# Redesigning a minibinder against a Bradyrhizobium ketopantoate reductase domain

The starting design is a 79-residue minibinder that lays its second strand along a strand of its target, a ketopantoate reductase C-terminal domain-containing protein from Bradyrhizobium. All structures and outcomes here come from computation, and none has been checked at the bench.

Target sequence: HLQPMQSLGFGERAGGLSDRVRAIAETFSAINGANASEHVMQDMWEKWVFLASLAASTSLMRTSVGNILAAPGGKDFLLGILDECSAIAADAGHAPGGPFFQRTRGLLTTEGSPMTASMFRDIKAGLPVEADHVIGDLIVRADAAKIPVPKLRTAYTHLKAYEKQRQA

Starting design: MKYSFTFFFEYKDGSELFVHFTFPSDDDNPVKSGISKDIDDIPGVSPSDKKLIKKIKKKLIKLGLIDDDSLKYIQTVEI

Structure prediction before any mutation:
Amino acid sequence: HLQPMQSLGFGERAGGLSDRVRAIAETFSAINGANASEHVMQDMWEKWVFLASLAASTSLMRTSVGNILAAPGGKDFLLGILDECSAIAADAGHAPGGPFFQRTRGLLTTEGSPMTASMFRDIKAGLPVEADHVIGDLIVRADAAKIPVPKLRTAYTHLKAYEKQRQA
Amino acid sequence: MKYSFTFFFEYKDGSELFVHFTFPSDDDNPVKSGISKDIDDIPGVSPSDKKLIKKIKKKLIKLGLIDDDSLKYIQTVEI
């Protein structure tokens, strides 16, 4: 059973707190966790960068952050995927903010971390995954901007091969 | 674990409103990441969560900011 909604964010794509966003905030004032955002696009990109970095790395390596870190080259791999995803966000005008970036780096470099993405857990269970929305859309943006993303692309190729294997 | 739903609405003046929901996850029957054009098409979302999302959409319509066909798409991502 799903729990009640934990948060509700909303805002103008262009940013700021318009009168209409303020009216929405007033209408939702009784909803616990409802908040207007002056930077909804930035918030979205930061979440996407983290999700894609975790999903790509743990799905490709088929293990936790901690186990990747313990492998030769694992730290460089994890941080490399984060840098690739961050470069795409920066090209879109939404480079991850310094505090978010440092916290995300910390999460991805914590020794012994059991952290995995749900996408990896789905793969382990033989379930369908939706690689296109999390990873594939980033690659489309990277290709359009001519940003090299070899680690992210390798992870995407692995995910698409898994999808073919499941269909067979 | 949480599920993130980002709704992309077009205001009546053509500009865009983003609405982002976060729900706690249930590991027995998790919501899958994907794109949907209709709230009813989101796979794995409980009827009560769909009802809450529909209520919020109706409130936005009552404000006069959007109408029933303003929703461009829904992105669902487990976070």

Binder E16, F18, H20 and T22 form backbone hydrogen bonds with the target stretch from Q6 to R13. The binder's helix rests against target I24, T27 and F28, its D13 forms a salt bridge with target R20, and its tail reaches target L51 and S118. Each variant is made from the working design, the best one so far. Mutations always refer to the binder.

1. F18V and H20L both sit on the pairing strand. F18 touches target R13, V40 and M41, while H20 contributes only a backbone hydrogen bond to target G9. This variant is predicted to be a much stronger binder than the starting design, and it becomes the working design. V18 keeps the old contacts, L20 adds one with target K47, and binder F8 now reaches target M41. The smaller valine may make room for F8, while leucine suits the greasy stem of a lysine, though their separate effects are unknown.

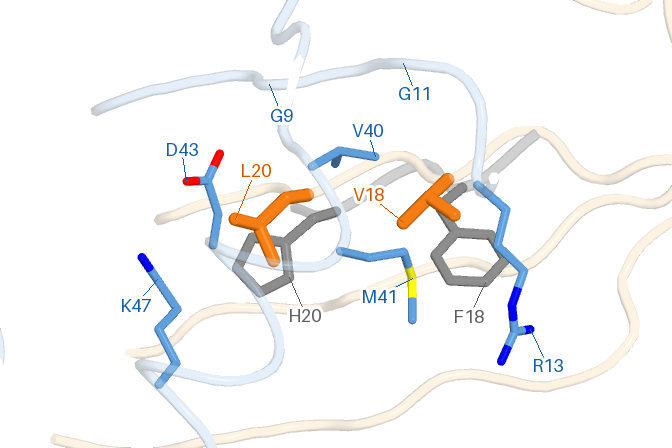
F18V and H20L near target G9, G11, R13, V40, M41 and K47, with old side chains in gray, new ones in orange and target residues in blue. Throughout, dashed lines are the polar contacts of just the one model drawn; a bond that most other predictions lack is treated as absent in the text.

2. T22E and F23E lie further along that strand, and V77M is on strand 4. T22 hydrogen-bonds to target Q6 and S7, F23 touches target M5, and V77 touches target L51. Against the working design, the trio likely wins on binding, and it is carried forward. E22 forms a salt bridge with target K47, E23 trades M5 for a hydrogen bond to Q6, and M77 extends to target M44 and W48. Both the charge pairing and the wider hydrophobic contact plausibly help.

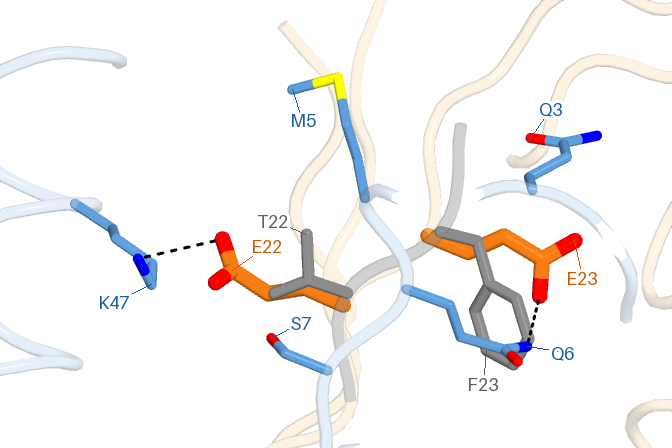
T22E and F23E beside target M5, Q6, S7 and K47.

3. G34T changes a strand 3 glycine that only grazes target H133, and K59M changes a helix lysine lying against target T27 and F28. In this variant, the binder's predicted hold on the target is essentially unchanged, so the working design stays. T34 gains a hydrogen bond to H133 involving the backbone, and M59 adds target I31, but binder E23 loses its bond to target Q6. These changes may cancel out.

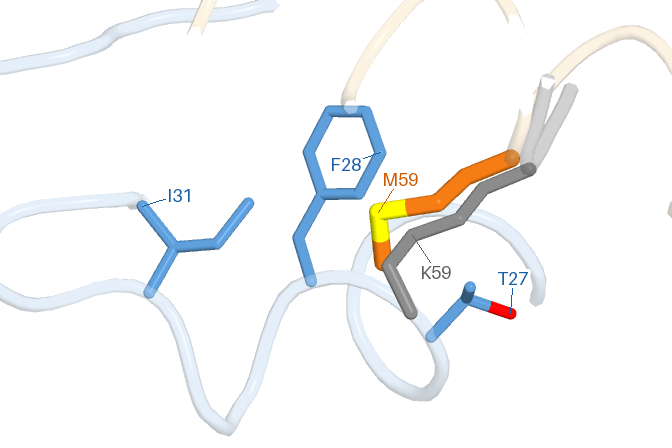
K59M next to target T27, F28 and I31.

4. L20Y replaces the leucine against target K47, and E23L removes the glutamate bonded to target Q6. The variant is expected to bind about as well as the working design and is not kept. Y20 spreads over target G9, V40 and K47, and L23 touches target M5, while contacts with target L8, M41 and M44 fade elsewhere. The interface seems to trade packing in one place for packing in another.

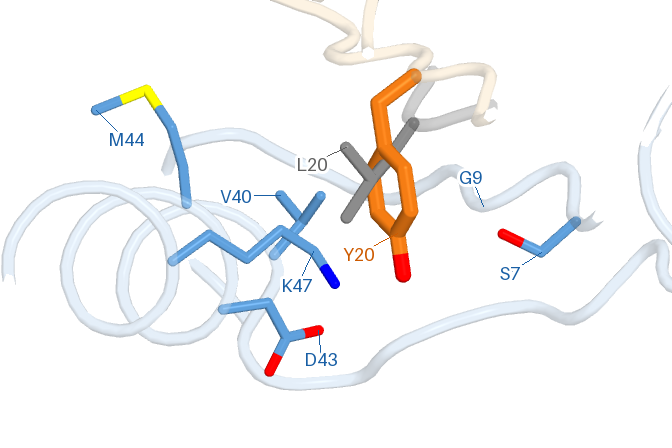
L20Y among target G9, V40, D43, M44 and K47.

5. L17G, L20M and K59R come together. L17, on the pairing strand, rests against target G11 and I24, L20 against target K47, and K59 against target T27 and F28. The combination likely loses on binding by a wide margin and is dropped. M20 adds target D43 and M44, and R59 bonds to the T27 backbone, but G17 makes almost no contact. Glycine leaves a gap and tends to destabilize strands, making it the likeliest culprit.

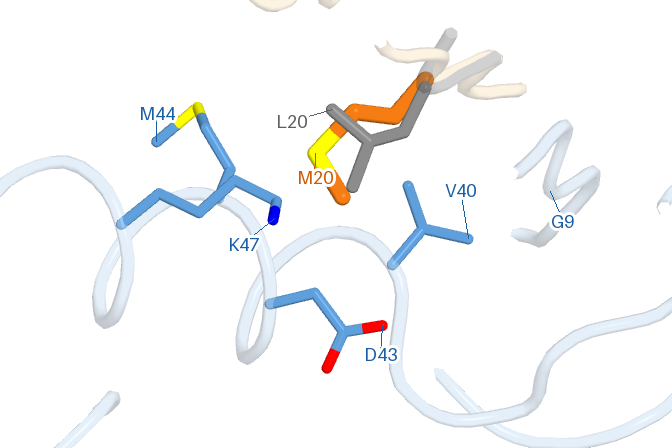
L20M near target G9, D43, M44 and K47.

6. L17V shortens the side chain against target G11 and I24, and L20Q puts a polar group where leucine meets target K47. The modelled hold on the target is much weaker, and the working design stands. V17 falls short of its neighbors, while Q20 hydrogen-bonds to K47 instead of nestling against it. Valine is comfortable in strands, so the two shortened versions of position 17 suggest that reach matters, although position 20 changes in both.

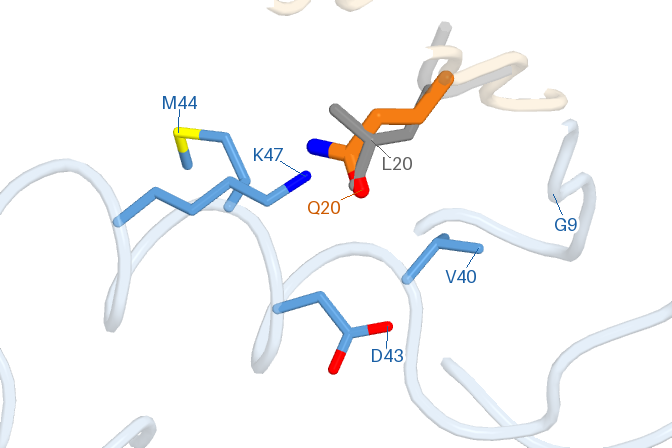
L20Q near target G9, D43, M44 and K47.

7. F21L alters a pairing-strand residue touching target Q6 and L8, and I79Q alters the final residue, which touches target F50 and L51. This variant is a stronger binder by prediction and becomes the working design. L21 keeps both partners. Q79 keeps L51 and gains a backbone hydrogen bond with target S118, while binder L52 reaches target I31 and binder K59 bonds to the backbone of target T27. A better-seated tail and helix may explain the gain.

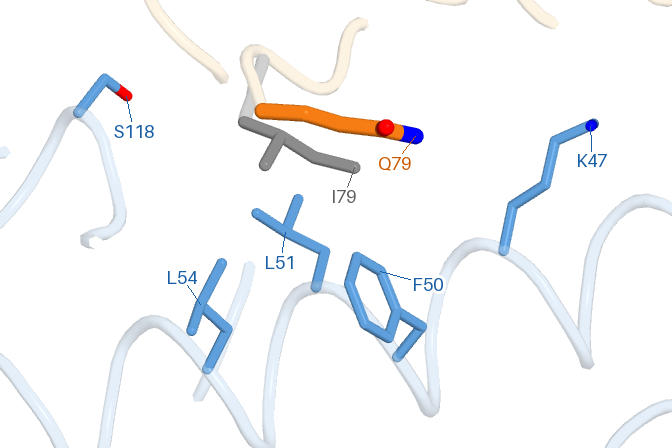
I79Q beside target F50, L51 and S118.

8. D13E lengthens the loop aspartate paired with target R20, and Q79K replaces the glutamine at target L51 and S118. Against the working design, the pair likely loses heavily on binding, so neither is kept. E13 no longer forms the salt bridge, and K79 drifts nearly out of contact. The bridge apparently depends on length as well as charge, and lysine may be unwelcome near target R121.

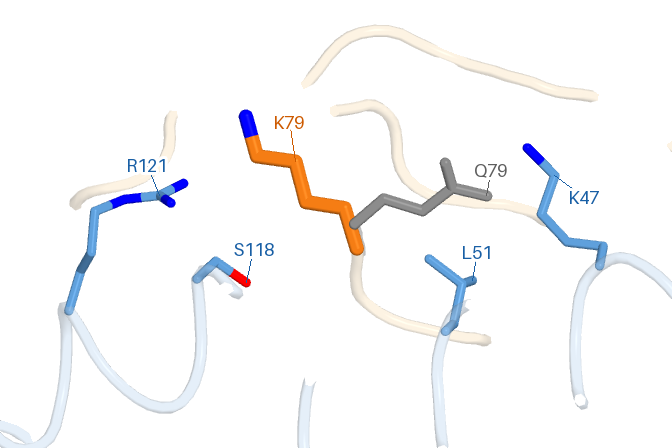
Q79K near target L51, S118 and R121.

9. Y11R, E16Q and L60I touch separate parts of the binder. Y11, on strand 1, hydrogen-bonds to target E12 and leans on target R20. E16 forms a salt bridge with target R13, and helix residue L60 contacts target I24 and F28. The predicted hold is far weaker, and the variant is discarded. R11 places a positive charge beside R20, and binder D13 loses its bridge there. Q16 keeps hydrogen bonds but no charge pairing, and I60 loses I24. Poorer electrostatics around the arginines probably contribute.

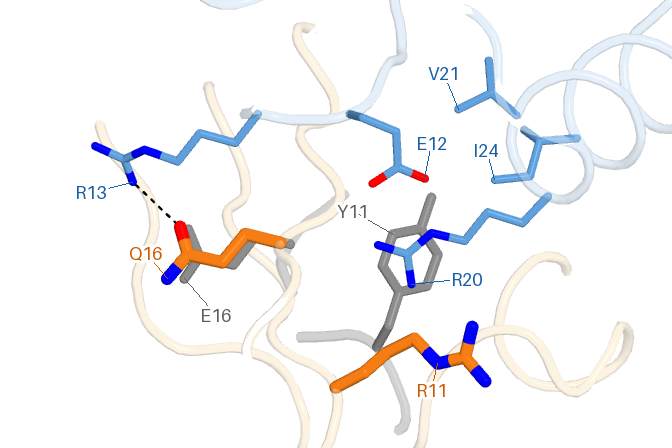
E16Q and Y11R near target E12, R13 and R20.

10. V18F restores the original phenylalanine by target R13, V40 and M41. It comes with E22S, at the salt bridge to target K47, and I35Y, on strand 3 against target H133. The variant is computed to be a much weaker binder and is set aside. F18 and Y35 keep their partners, but binder F8 loses R13 and M41, and S22 offers K47 only a hydrogen bond. Crowding at position 18 would fit variant 1, though the lost bridge could matter as much.

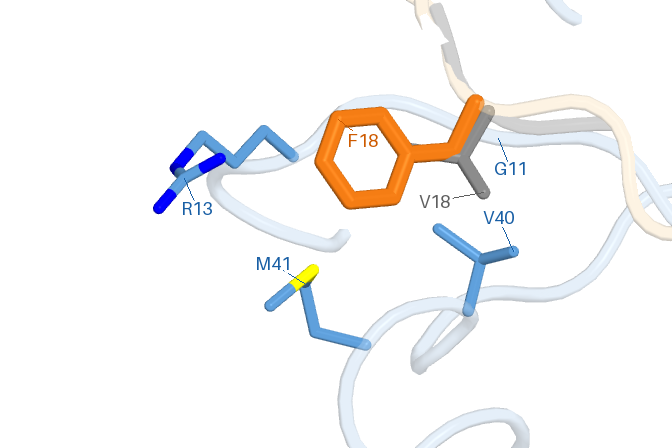
V18F among target G11, R13, V40 and M41.

11. K2E reverses the charge of a strand 1 lysine that now just brushes target P4, and L20F enlarges the leucine against target D43 and K47. The pair likely loses on binding and is not adopted. E2 gains a salt bridge with K47 and F20 adds target M44, while binder K59 lets go of target I31 and the T27 backbone. The gains at the mutated sites do not explain the loss, which may involve a shifted helix.

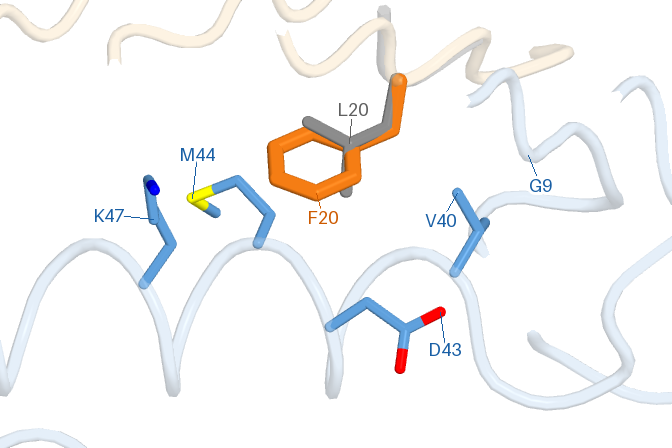
L20F beside target D43, M44 and K47.

12. E23K flips the charge next to target Q6, and I56N replaces a helix isoleucine touching target L8 and F28. The binder's hold is predicted to weaken, so the working design remains. K23 hardly reaches Q6, N56 loses L8, and binder L52 comes away from target I31. A polar amide is probably a poor match for this hydrophobic patch.

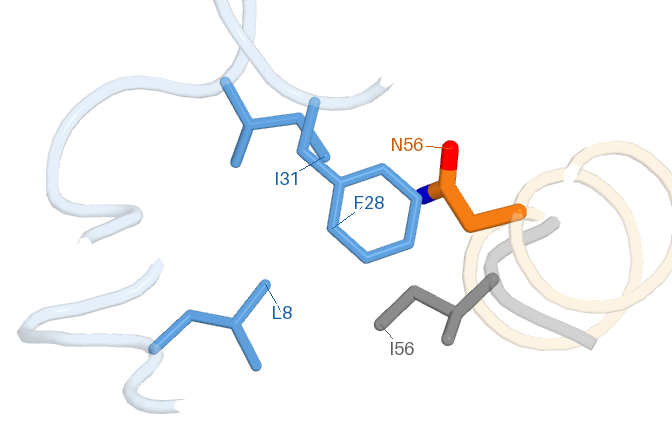
I56N facing target L8, F28 and I31.

13. D13I, E22T and E23Q each remove a negative charge. D13 pairs with target R20, E22 pairs with target K47, and E23 touches target Q6. This variant is expected to be a far weaker binder and is dropped. Its placement on the target is too uncertain to read contacts from. Removing the acidic partners of R20 and K47 is a plausible cause.

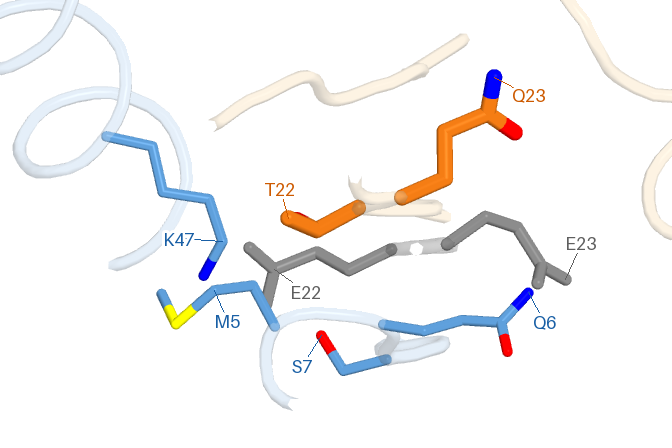
E22T and E23Q with target M5, Q6, S7 and K47.

14. Y11F removes the hydroxyl from the tyrosine that contacts target E12 and R20, and E22S shortens the glutamate paired with target K47. Together they likely lose by a large margin on binding, and neither is kept. F11 touches R20 and target I24 but loses the hydrogen bond to E12, and S22 again settles for a hydrogen bond. Every replacement of E22 accompanies a large predicted drop, which points to its salt bridge without isolating it.

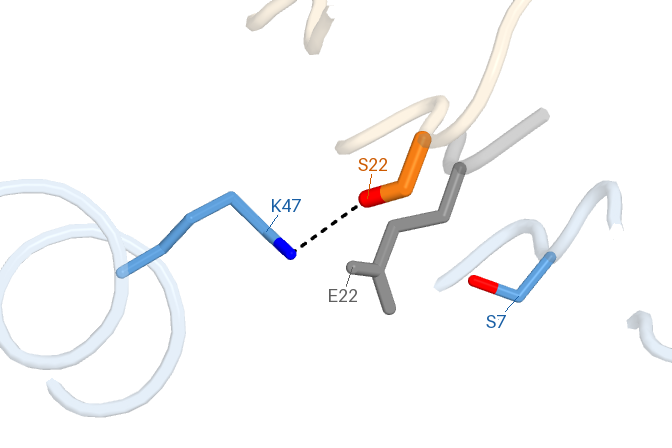
E22S beside target S7 and K47.

15. E23R changes the glutamate against target Q6, and L65I reshapes a loop leucine touching target R20 and I24. The modelled hold is weaker, leaving the working design in place. R23 only skims target M5 and Q6, and I65 loses R20. Isoleucine's earlier branch may limit its reach, and as in variant 12, a positive residue at 23 makes little contact.

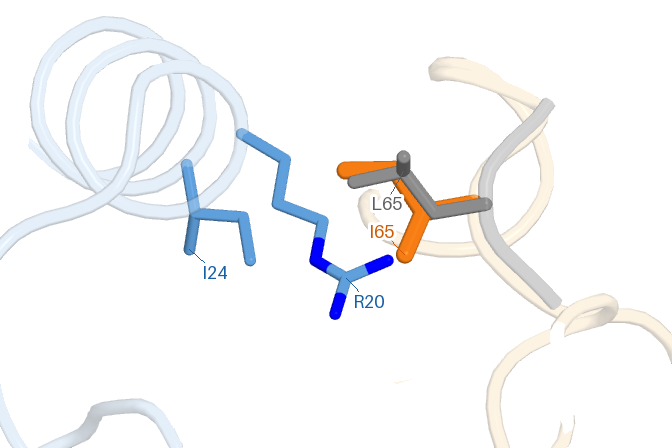
L65I near target R20 and I24.

16. E16D shortens the glutamate paired with target R13, and I35R replaces the isoleucine against target H133. In predicted binding, this variant is no different from the working design, and it is not carried forward. D16 preserves the salt bridge, while R35 keeps H133 and adds a bridge to target D137. Position 16 seems to tolerate either acid, and the extra bridge, perhaps exposed to water, brings no evident benefit.

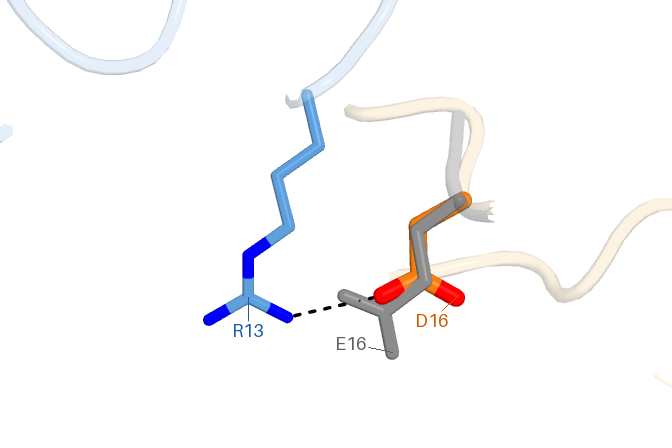
E16D beside target R13.

The best design overall is variant 7, which carries F18V, H20L, F21L, T22E, F23E, V77M and I79Q. It is predicted to bind far better than the starting design, and its interface is modelled with confidence.

Final design: MKYSFTFFFEYKDGSELVVLLEEPSDDDNPVKSGISKDIDDIPGVSPSDKKLIKKIKKKLIKLGLIDDDSLKYIQTMEQ

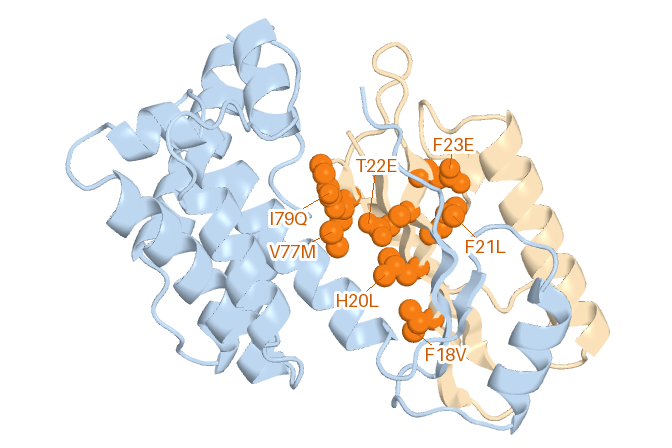
The final complex, with the target in pale blue, the binder in pale orange and side chains that differ from the start as orange spheres.

The predictions favor a binder that pairs its backbone with target S7, G9, G11 and R13 through positions 22, 20, 18 and 16. Along that strand they favor leucine's reach at 17, a compact valine at 18 and leucine at 20 and 21. Acidic side chains should face the target's positive ones: aspartate at 13 for R20, either acid at 16 for R13, and glutamate at 22 for K47. Binder Y11 adds a hydrogen bond to target E12.

Beyond the strand, the favored designs cover target L8, I24 and F28 with hydrophobic I56, L60 and L65, and set M77 against target W48 and L51, with Q79 by target S118. The predictions discourage shortening L17, neutralizing the salt-bridging acids, making position 56 polar, and placing positive charge at 11, 23 or 79. Since the mutations always come in groups, these preferences are inferences from combined effects.